Side-chain changes in an antibody Fv designed against a UPF0223 family protein

The starting design was an antibody Fv set against a helical face of its target, a UPF0223 family protein from Bacillaceae.

Target: MSDQVYFPISQNWSTEEVIDVVQFFEVVHQAYMKGASREEIMSAYRAFQQVVPSKSEEKQHFKEYEKQSGEIPFYVVRNAKQAKAGAIIRMN

Starting design: VH: QVQLKQSGPGLVQPGGSLSITCTVSGFSLTGGFVHWVRQSPGKGLEWLGVIMTVNIKQYNTPFTSRLSINKDNSKSQVFFKMNSLQSNDTAIYYCARTDQRDDSLLVYWGQGTLVTVSA VL: DIQMTQSPVILSVSPGERVSFSCRASQSVGNYLHWYQQRTNGSPRLLIKYASTLESGIPSRFSGSGSGTDFTLSINSVESEDIADYYCQQSYKISLTFGAGTKLELK

Predicted starting complex, target first:
């Protein structure tokens, strides 16, 4: 990763809002690693949406995360939405 | 027992670079955030930046062009690098860690690294 | 950035006296205000978290109060080991800021 501040953390966010955004991307990462439950992903995504309600801003944050990490948050959320309760989402 | 140990003191020429390694023991790096704070006679305690989970970072605005914070979770090490140092960058540099990833309390502090920028 | 203003710069008191340290934020920080002690040659040590909650291992003579913009740290009976600098710090924004500190000294 670059040593610049690349991740789309808004300076307008409170510390709690920053933490909610970071926890969503951590759950995305877990889906690419050991897997994450549908419920964990959807709960983190809802908290993220409270901080970033605009779809255009969501797309910007998802693109920047993908650029930095190679992981695709959109697919993680889509797979979780399509899964049944209790499913484990694994992106490999 | 959580401990943060920092690499030793540094002497830097003007325009030079500073590198400090903070080694965390007794706790996983993925369990909390690591902040960097410096302390100088002229500016007191000054927050420099944080590295969070999934390599998410935030730097204090005046430092964004010359500061780089990275980590290696397998070695439990956080790496602080700052470029283009001048005399007013002389300070004690601290790494400090939260107890858990859902707060920004600076519970655990390293011993500090004195960095002197020669005049 | 949220500016943190501490007063006074120096407090001189006799052993056993009650002392109070003031901290004011330039905008509301809710209860995201923390107090640190720093002894000579030491690292900062967390005393009070979230304005009023005593950190584990801190003597009960320390207390904190306030919310929003105005905060107070108190020591109800100062002891010689309390000679230190005291700092407030907000965590409402991830860009943390500290006050300039108050030095406590004994007469």

Numbering is sequential along each chain. H: and L: mark the binder's heavy and light chains, and target residues have no prefix. All structures and effects on binding were computed, not measured.

CDR-H2 lay along the helix, with H:Met52 against Val18 and Val22, H:Thr53 against Glu26, and H:Val54 against Phe25, Glu26 and His29. H:Ile56 reached Phe7, Ile9 and Val22, while H:Phe33 covered Ile19. The backbone of CDR-L3 hydrogen-bonded to Thr15, and L:Tyr32 held Glu16.

1. The first variant combined H:Thr53→Ser and H:Asn55→Asp. The threonine had rested against Glu26, and the asparagine had no steady partner. This variant seemed, by prediction, to bind far less strongly than the starting design. It could not be placed reliably. Losing a methyl group or adding negative charge near Glu26 might have been responsible.

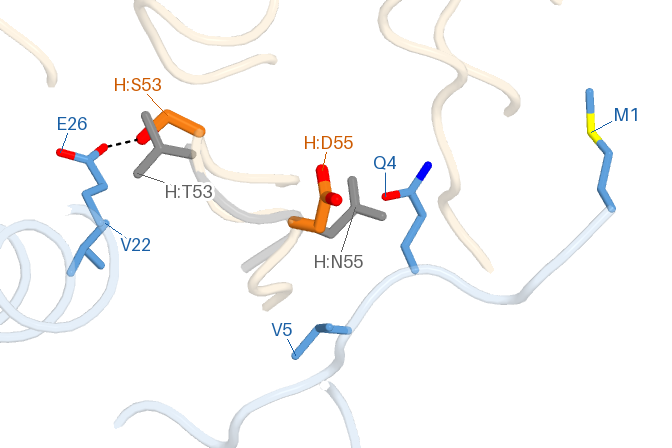
H:Thr53→Ser and H:Asn55→Asp near Val22 and Glu26, with old side chains gray, new ones orange and target residues blue. These views use one predicted model apiece and draw its polar contacts as dashes; the description keeps to bonds found in a majority of the models.

2. H:Gly31→Tyr and H:Asn55→Tyr replaced two residues without steady target contacts. The variant was predicted to be the stronger binder and became the working design. H:Tyr55 lay against His29, Tyr65 and Ser69, while H:Tyr31 found no lasting partner. The pose shifted, bringing H:Phe33 onto Val22 and taking H:Val54 off Phe25 and Glu26. A ring covering new surface was a plausible explanation, though this variant could not separate the two changes.

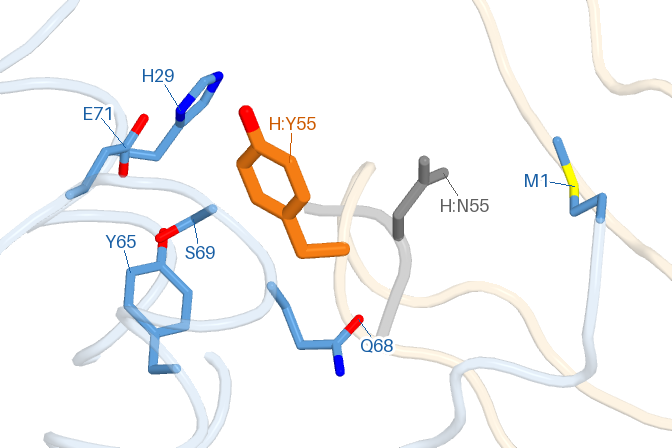
H:Asn55→Tyr with His29, Tyr65 and Ser69.

3. H:Tyr55→Gly was paired with H:Gln58→Tyr. The tyrosine had covered His29, Tyr65 and Ser69, and the glutamine had grazed Tyr6 and Ile9. With these changes, the predicted complex was much weaker. H:Tyr58 settled against Ile9 and H:Val54 regained Glu26, but the glycine held nothing. The new contacts apparently did not make up for the missing ring.

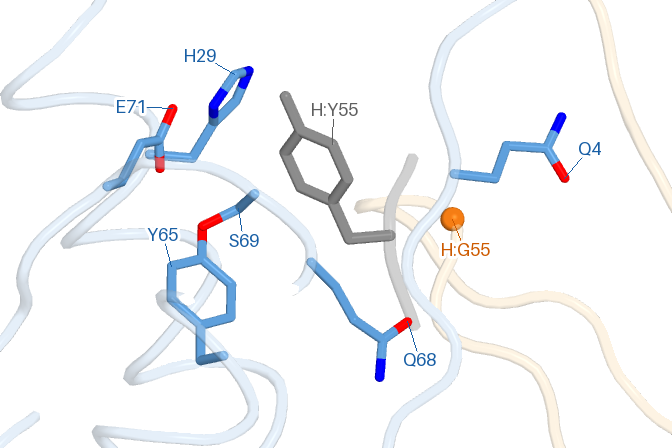
H:Tyr55→Gly with His29, Tyr65 and Ser69.

4. H:Ile56→Thr altered a residue nestled among Pro8, Ile9, Val22 and Phe25. The computed call was that binding fell sharply. No dependable pose emerged. Threonine is branched like isoleucine but smaller and polar, so it probably suited this hydrophobic patch poorly.

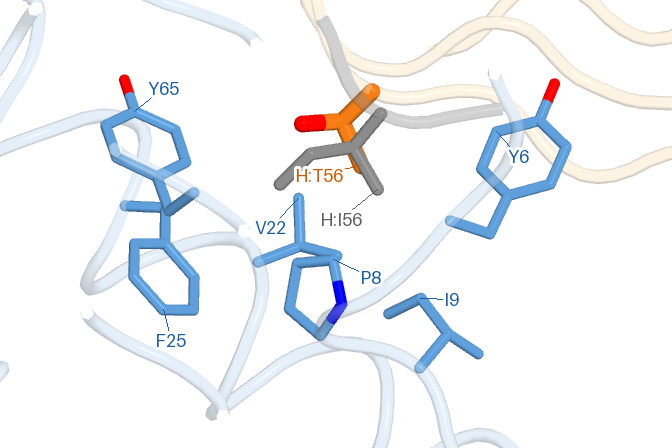
H:Ile56→Thr laid onto the earlier pose, with Pro8, Ile9, Val22 and Phe25.

5. H:Val54→Ser came with H:Tyr59→Phe. The valine had brushed His29, and the tyrosine had leaned on Tyr6. In the model, the variant appeared to bind far less strongly than the working design. The serine had no steady contact, H:Phe59 and H:Lys57 met Gln4, and L:Lys93 lost its backbone hydrogen bond to Thr15. Either change may have unsettled the fit of CDR-H2.

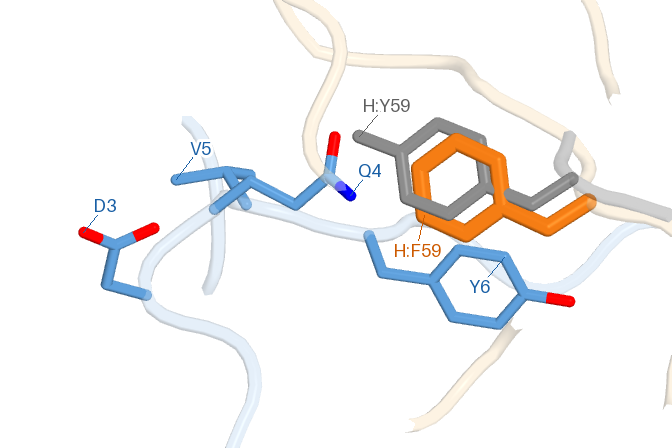
H:Tyr59→Phe with Gln4 and Tyr6.

6. H:Tyr59→Leu and L:Lys93→Ile were built into the working design. The tyrosine had touched Tyr6, and the lysine had hydrogen-bonded to the Asn12 backbone and, through its own backbone, to Thr15. The variant was the weaker predicted binder. H:Leu59 had no steady partner, L:Ile93 kept only the Thr15 bond, and H:Ile56 left Ile9. Isoleucine has no side-chain donor to offer Asn12, but either change could have carried the cost.

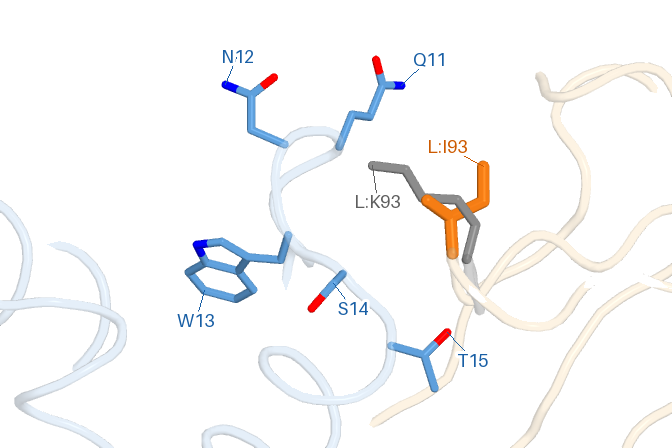
L:Lys93→Ile with Asn12 and Thr15.

7. H:Lys57→Arg and H:Gln58→Arg replaced residues in light contact with Val5 and Tyr6, and with Tyr6 and Ile9, respectively. Once both were introduced, the modelled complex was far weaker. Its arrangement was uncertain. Two adjacent bulky cations may have been hard to accommodate beside the target's N-terminal loop.

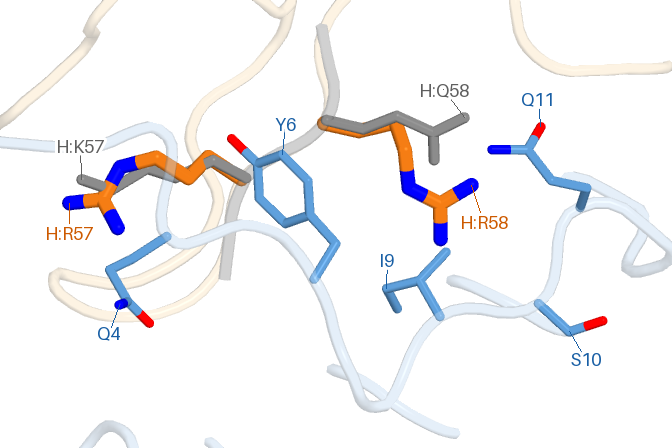
H:Lys57→Arg and H:Gln58→Arg laid onto the earlier pose, with Tyr6 and Ile9.

8. H:Tyr55→Gly, made alone, removed the ring that lay on His29, Tyr65 and Ser69. Predicted binding was down by a large margin. The pose shifted, the glycine only skimmed Asp3 and Val5, and H:Val54 returned to Glu26. This isolated the value of H:Tyr55, which probably came from surface that glycine cannot cover.

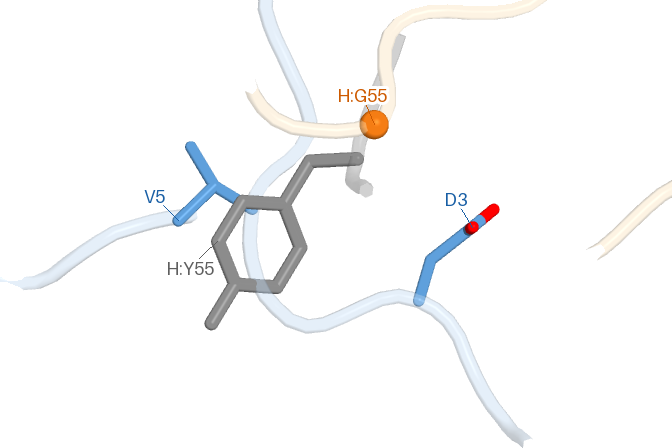
H:Tyr55→Gly with Asp3 and Val5, the old binder laid onto the new pose.

9. L:Tyr32→Asp was joined by L:Tyr92→Gln. The first tyrosine had lain against Glu16 and hydrogen-bonded to it; the second had touched Ser14 and bonded to Thr15 through its backbone. The prediction suggested far weaker binding than the working design's. L:Gln92 kept the backbone bonds, but both ring contacts vanished and the pose moved. H:Met52 also left Val18, and L:Lys93 lost its Thr15 bond. Repulsion between L:Asp32 and Glu16 may have added to the loss of packing.

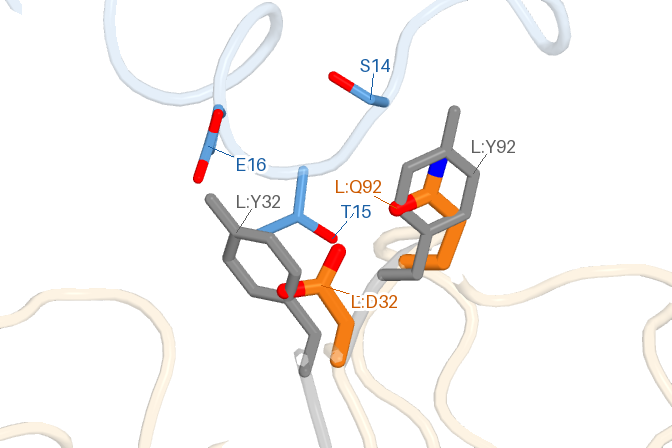
L:Tyr32→Asp and L:Tyr92→Gln with Ser14, Thr15 and Glu16.

10. H:Phe33→Ser and H:Tyr59→Arg replaced one ring on Ile19 and Val22 and another on Tyr6. Of the variant and the working design, the variant was computed to be much the weaker binder. It had no trustworthy pose. Serine could hardly cover the helix's hydrophobic face, although the arginine may also have contributed.

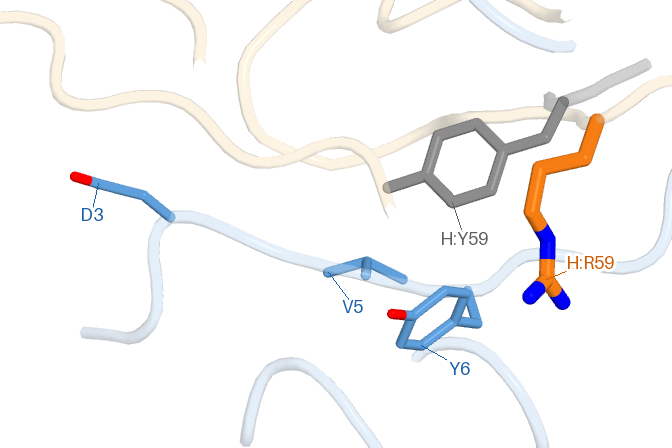
H:Tyr59→Arg with Asp3, Val5 and Tyr6.

11. H:Tyr55→Gly was combined with H:Asp103→Gly. The tyrosine had covered His29, Tyr65 and Ser69, while the CDR-H3 aspartate had touched Ile19 and hydrogen-bonded to Gln23. With both glycines, the predicted complex was far weaker. They merely grazed Val5 and Ile19, respectively, and the shifted pose put H:Val54 on Glu26 and H:Lys57 on Gln4. Removing H:Tyr55 had been costly by itself, so little could be inferred about H:Gly103.

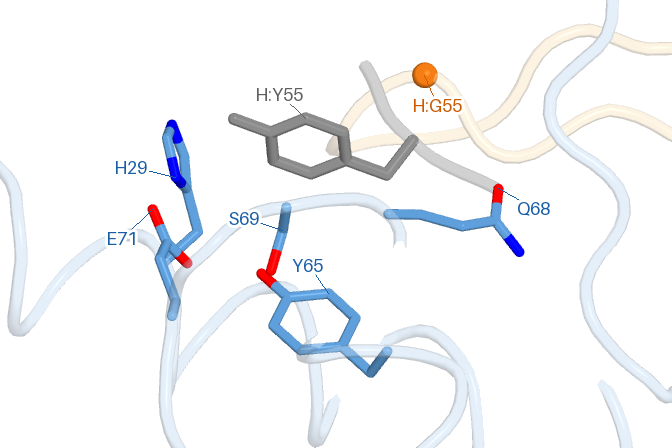
H:Tyr55→Gly with His29, Tyr65, Gln68 and Ser69.

12. H:Lys57→Asp reversed the charge of a residue that had brushed Val5 and Tyr6. The computed verdict was a steep drop in binding. The aspartate made only glancing contacts from Gln4 to Phe7. These did not explain the loss, but repulsion from nearby Asp3 might have.

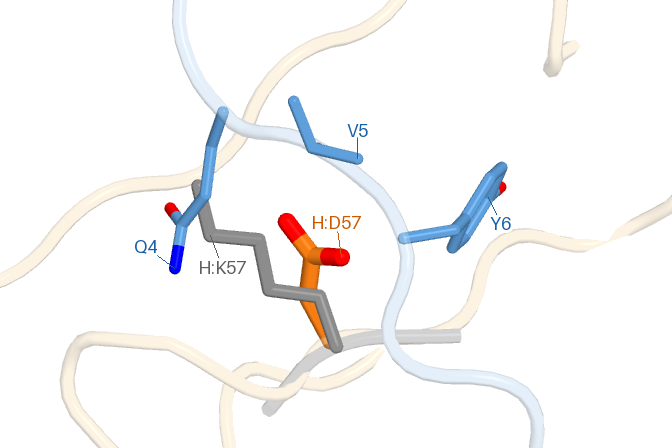
H:Lys57→Asp with Gln4, Val5 and Tyr6.

13. H:Gln58→Leu changed a residue that had lightly touched Tyr6 and Ile9. The variant appeared in the prediction to bind much less strongly than the working design. H:Leu58 pressed against Ile9, while H:Ile56 lost that contact. The leucine may have displaced its neighbour, a reminder that a new hydrophobic contact can cost an existing one.

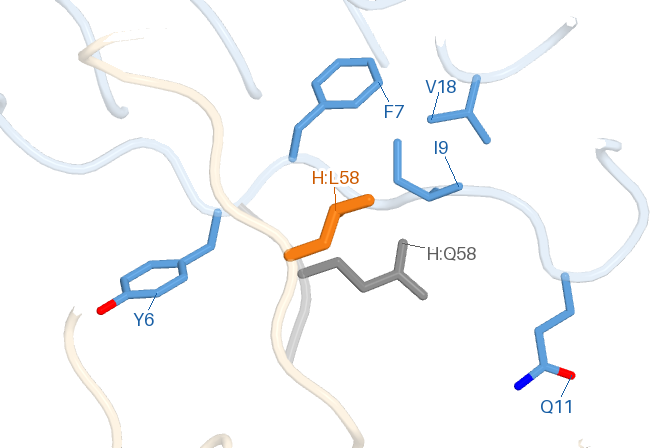
H:Gln58→Leu with Tyr6, Phe7 and Ile9.

14. H:Thr53→Ile was made in the working design, where the threonine rested against Glu26. The variant was by far the weaker predicted binder. No reliable pose was found. A larger, nonpolar side chain probably fitted badly beside the carboxylate. Serine had also fared poorly, though not alone, hinting that both size and polarity mattered.

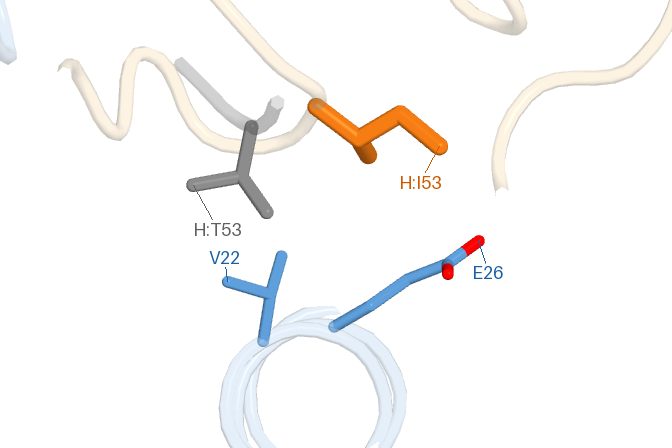
H:Thr53→Ile with Val22 and Glu26.

15. H:Asp103→Gln was paired with L:Ser52→Thr. The aspartate had contacted Ile19 and Gln23, and the serine had no steady partner. With these changes the predicted complex was tighter, and both entered the working design. H:Gln103 kept Ile19 but lacked the Gln23 hydrogen bond, while L:Thr52 stayed off the target. A neutral residue may have suited Ile19 better, but the contacts did not account for the gain, and neither change was isolated.

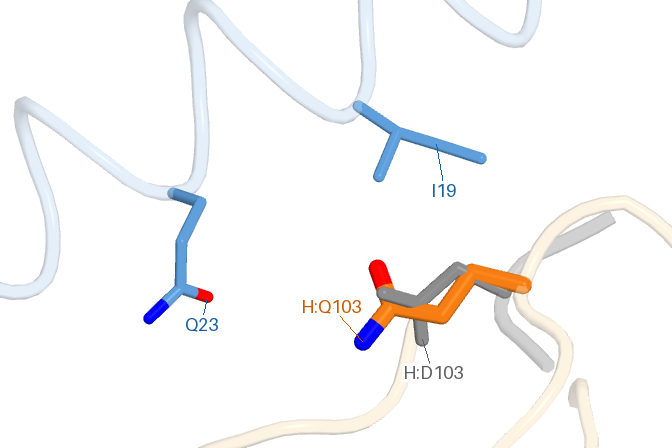
H:Asp103→Gln with Ile19 and Gln23.

16. H:Tyr55→Asp came with H:Gln103→Tyr. The old residues had touched His29, Tyr65 and Ser69, and Ile19, respectively. The call from the model was that binding went down. H:Asp55 only brushed Tyr6, while H:Tyr103 lay on Ile19 and Gln23. H:Thr53 hydrogen-bonded to Glu26 and H:Val54 regained Phe25 and Glu26, but H:Ile56 left Val22 and Phe25, and L:Ile94 left Val18. Losing H:Tyr55 was again a likely cause.

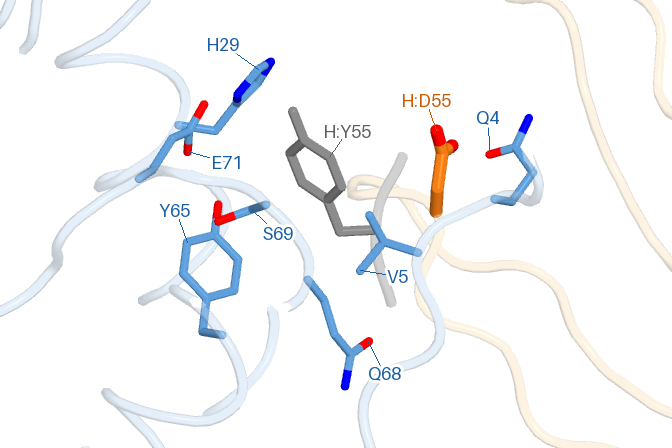
H:Tyr55→Asp with His29, Tyr65 and Ser69.

17. H:Ile56→Arg replaced the residue then sitting among Phe7, Ile9, Val22 and Phe25. By computation, the variant seemed to bind far less strongly than the working design. Its placement was unresolved. Burying a long, charged side chain there was probably costly. As with threonine, the patch appeared to need a hydrophobic occupant.

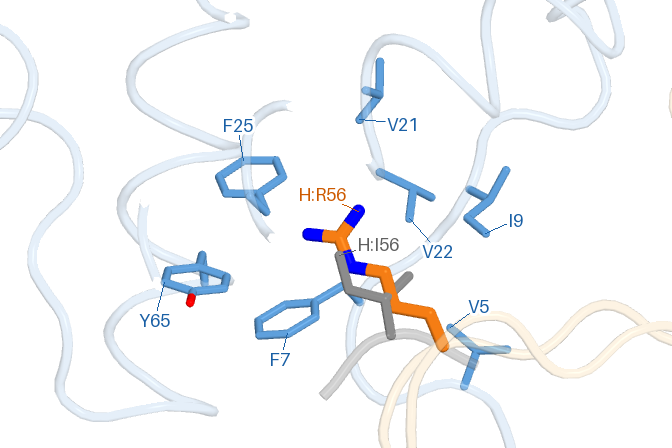
H:Ile56→Arg with Phe7, Ile9, Val22 and Phe25.

18. H:Thr98→Tyr changed a CDR-H3 residue with no steady target contact. The variant was predicted to be the stronger binder and became the working design. The tyrosine also stayed clear of the target, and H:Met52 lost Val18. The contacts offered no explanation, though the ring may have supported the loop from within.

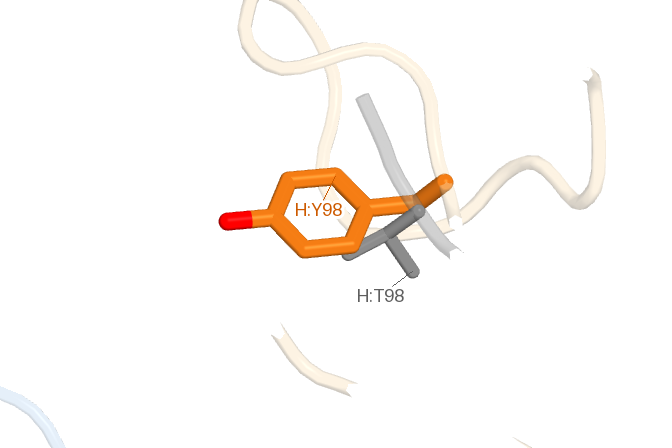
H:Thr98→Tyr, with no target residue close enough to be drawn.

That variant was the best overall, carrying H:Gly31→Tyr, H:Asn55→Tyr, H:Thr98→Tyr, H:Asp103→Gln and L:Ser52→Thr. It was predicted to bind far more strongly than the starting design, with a confidently modelled interface. In that model, H:Thr30 and H:Tyr31 lay against Glu26, and H:Lys57 formed a salt bridge with Asp3.

Final design: VH: QVQLKQSGPGLVQPGGSLSITCTVSGFSLTYGFVHWVRQSPGKGLEWLGVIMTVYIKQYNTPFTSRLSINKDNSKSQVFFKMNSLQSNDTAIYYCARYDQRDQSLLVYWGQGTLVTVSA VL: DIQMTQSPVILSVSPGERVSFSCRASQSVGNYLHWYQQRTNGSPRLLIKYATTLESGIPSRFSGSGSGTDFTLSINSVESEDIADYYCQQSYKISLTFGAGTKLELK

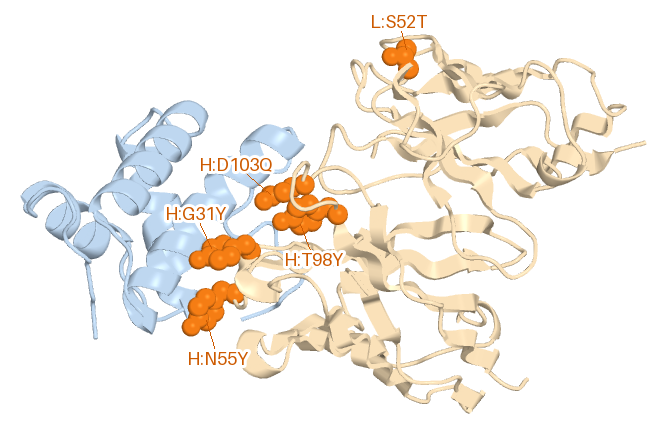
The whole final complex, with the target pale blue, the binder pale orange and side chains that differ from the start as orange spheres.

For this target, the predictions favored an interface carried by CDR-H2: an aromatic H:Tyr55 over His29, Tyr65 and Ser69, and a hydrophobic H:Ile56 against Ile9, Val22 and Phe25. Around these, they favored a small, polar H:Thr53 beside Glu26, a positive H:Lys57 near Asp3, and a polar H:Gln58 beside Tyr6.

Paired changes gave less certain support for H:Val54, for the rings of H:Phe33, H:Tyr59, L:Tyr32 and L:Tyr92, for the L:Lys93 hydrogen bond to Asn12, and for neutral H:Gln103 on Ile19. The CDR-L3 backbone bonds to Thr15 remained in the final model, and tyrosine was favored at H:98 despite making no contact. The predictions argued against removing the ring at H:55, placing polar or charged groups at H:56, putting an acid at H:57, and adding hydrophobic bulk at H:53 or H:58.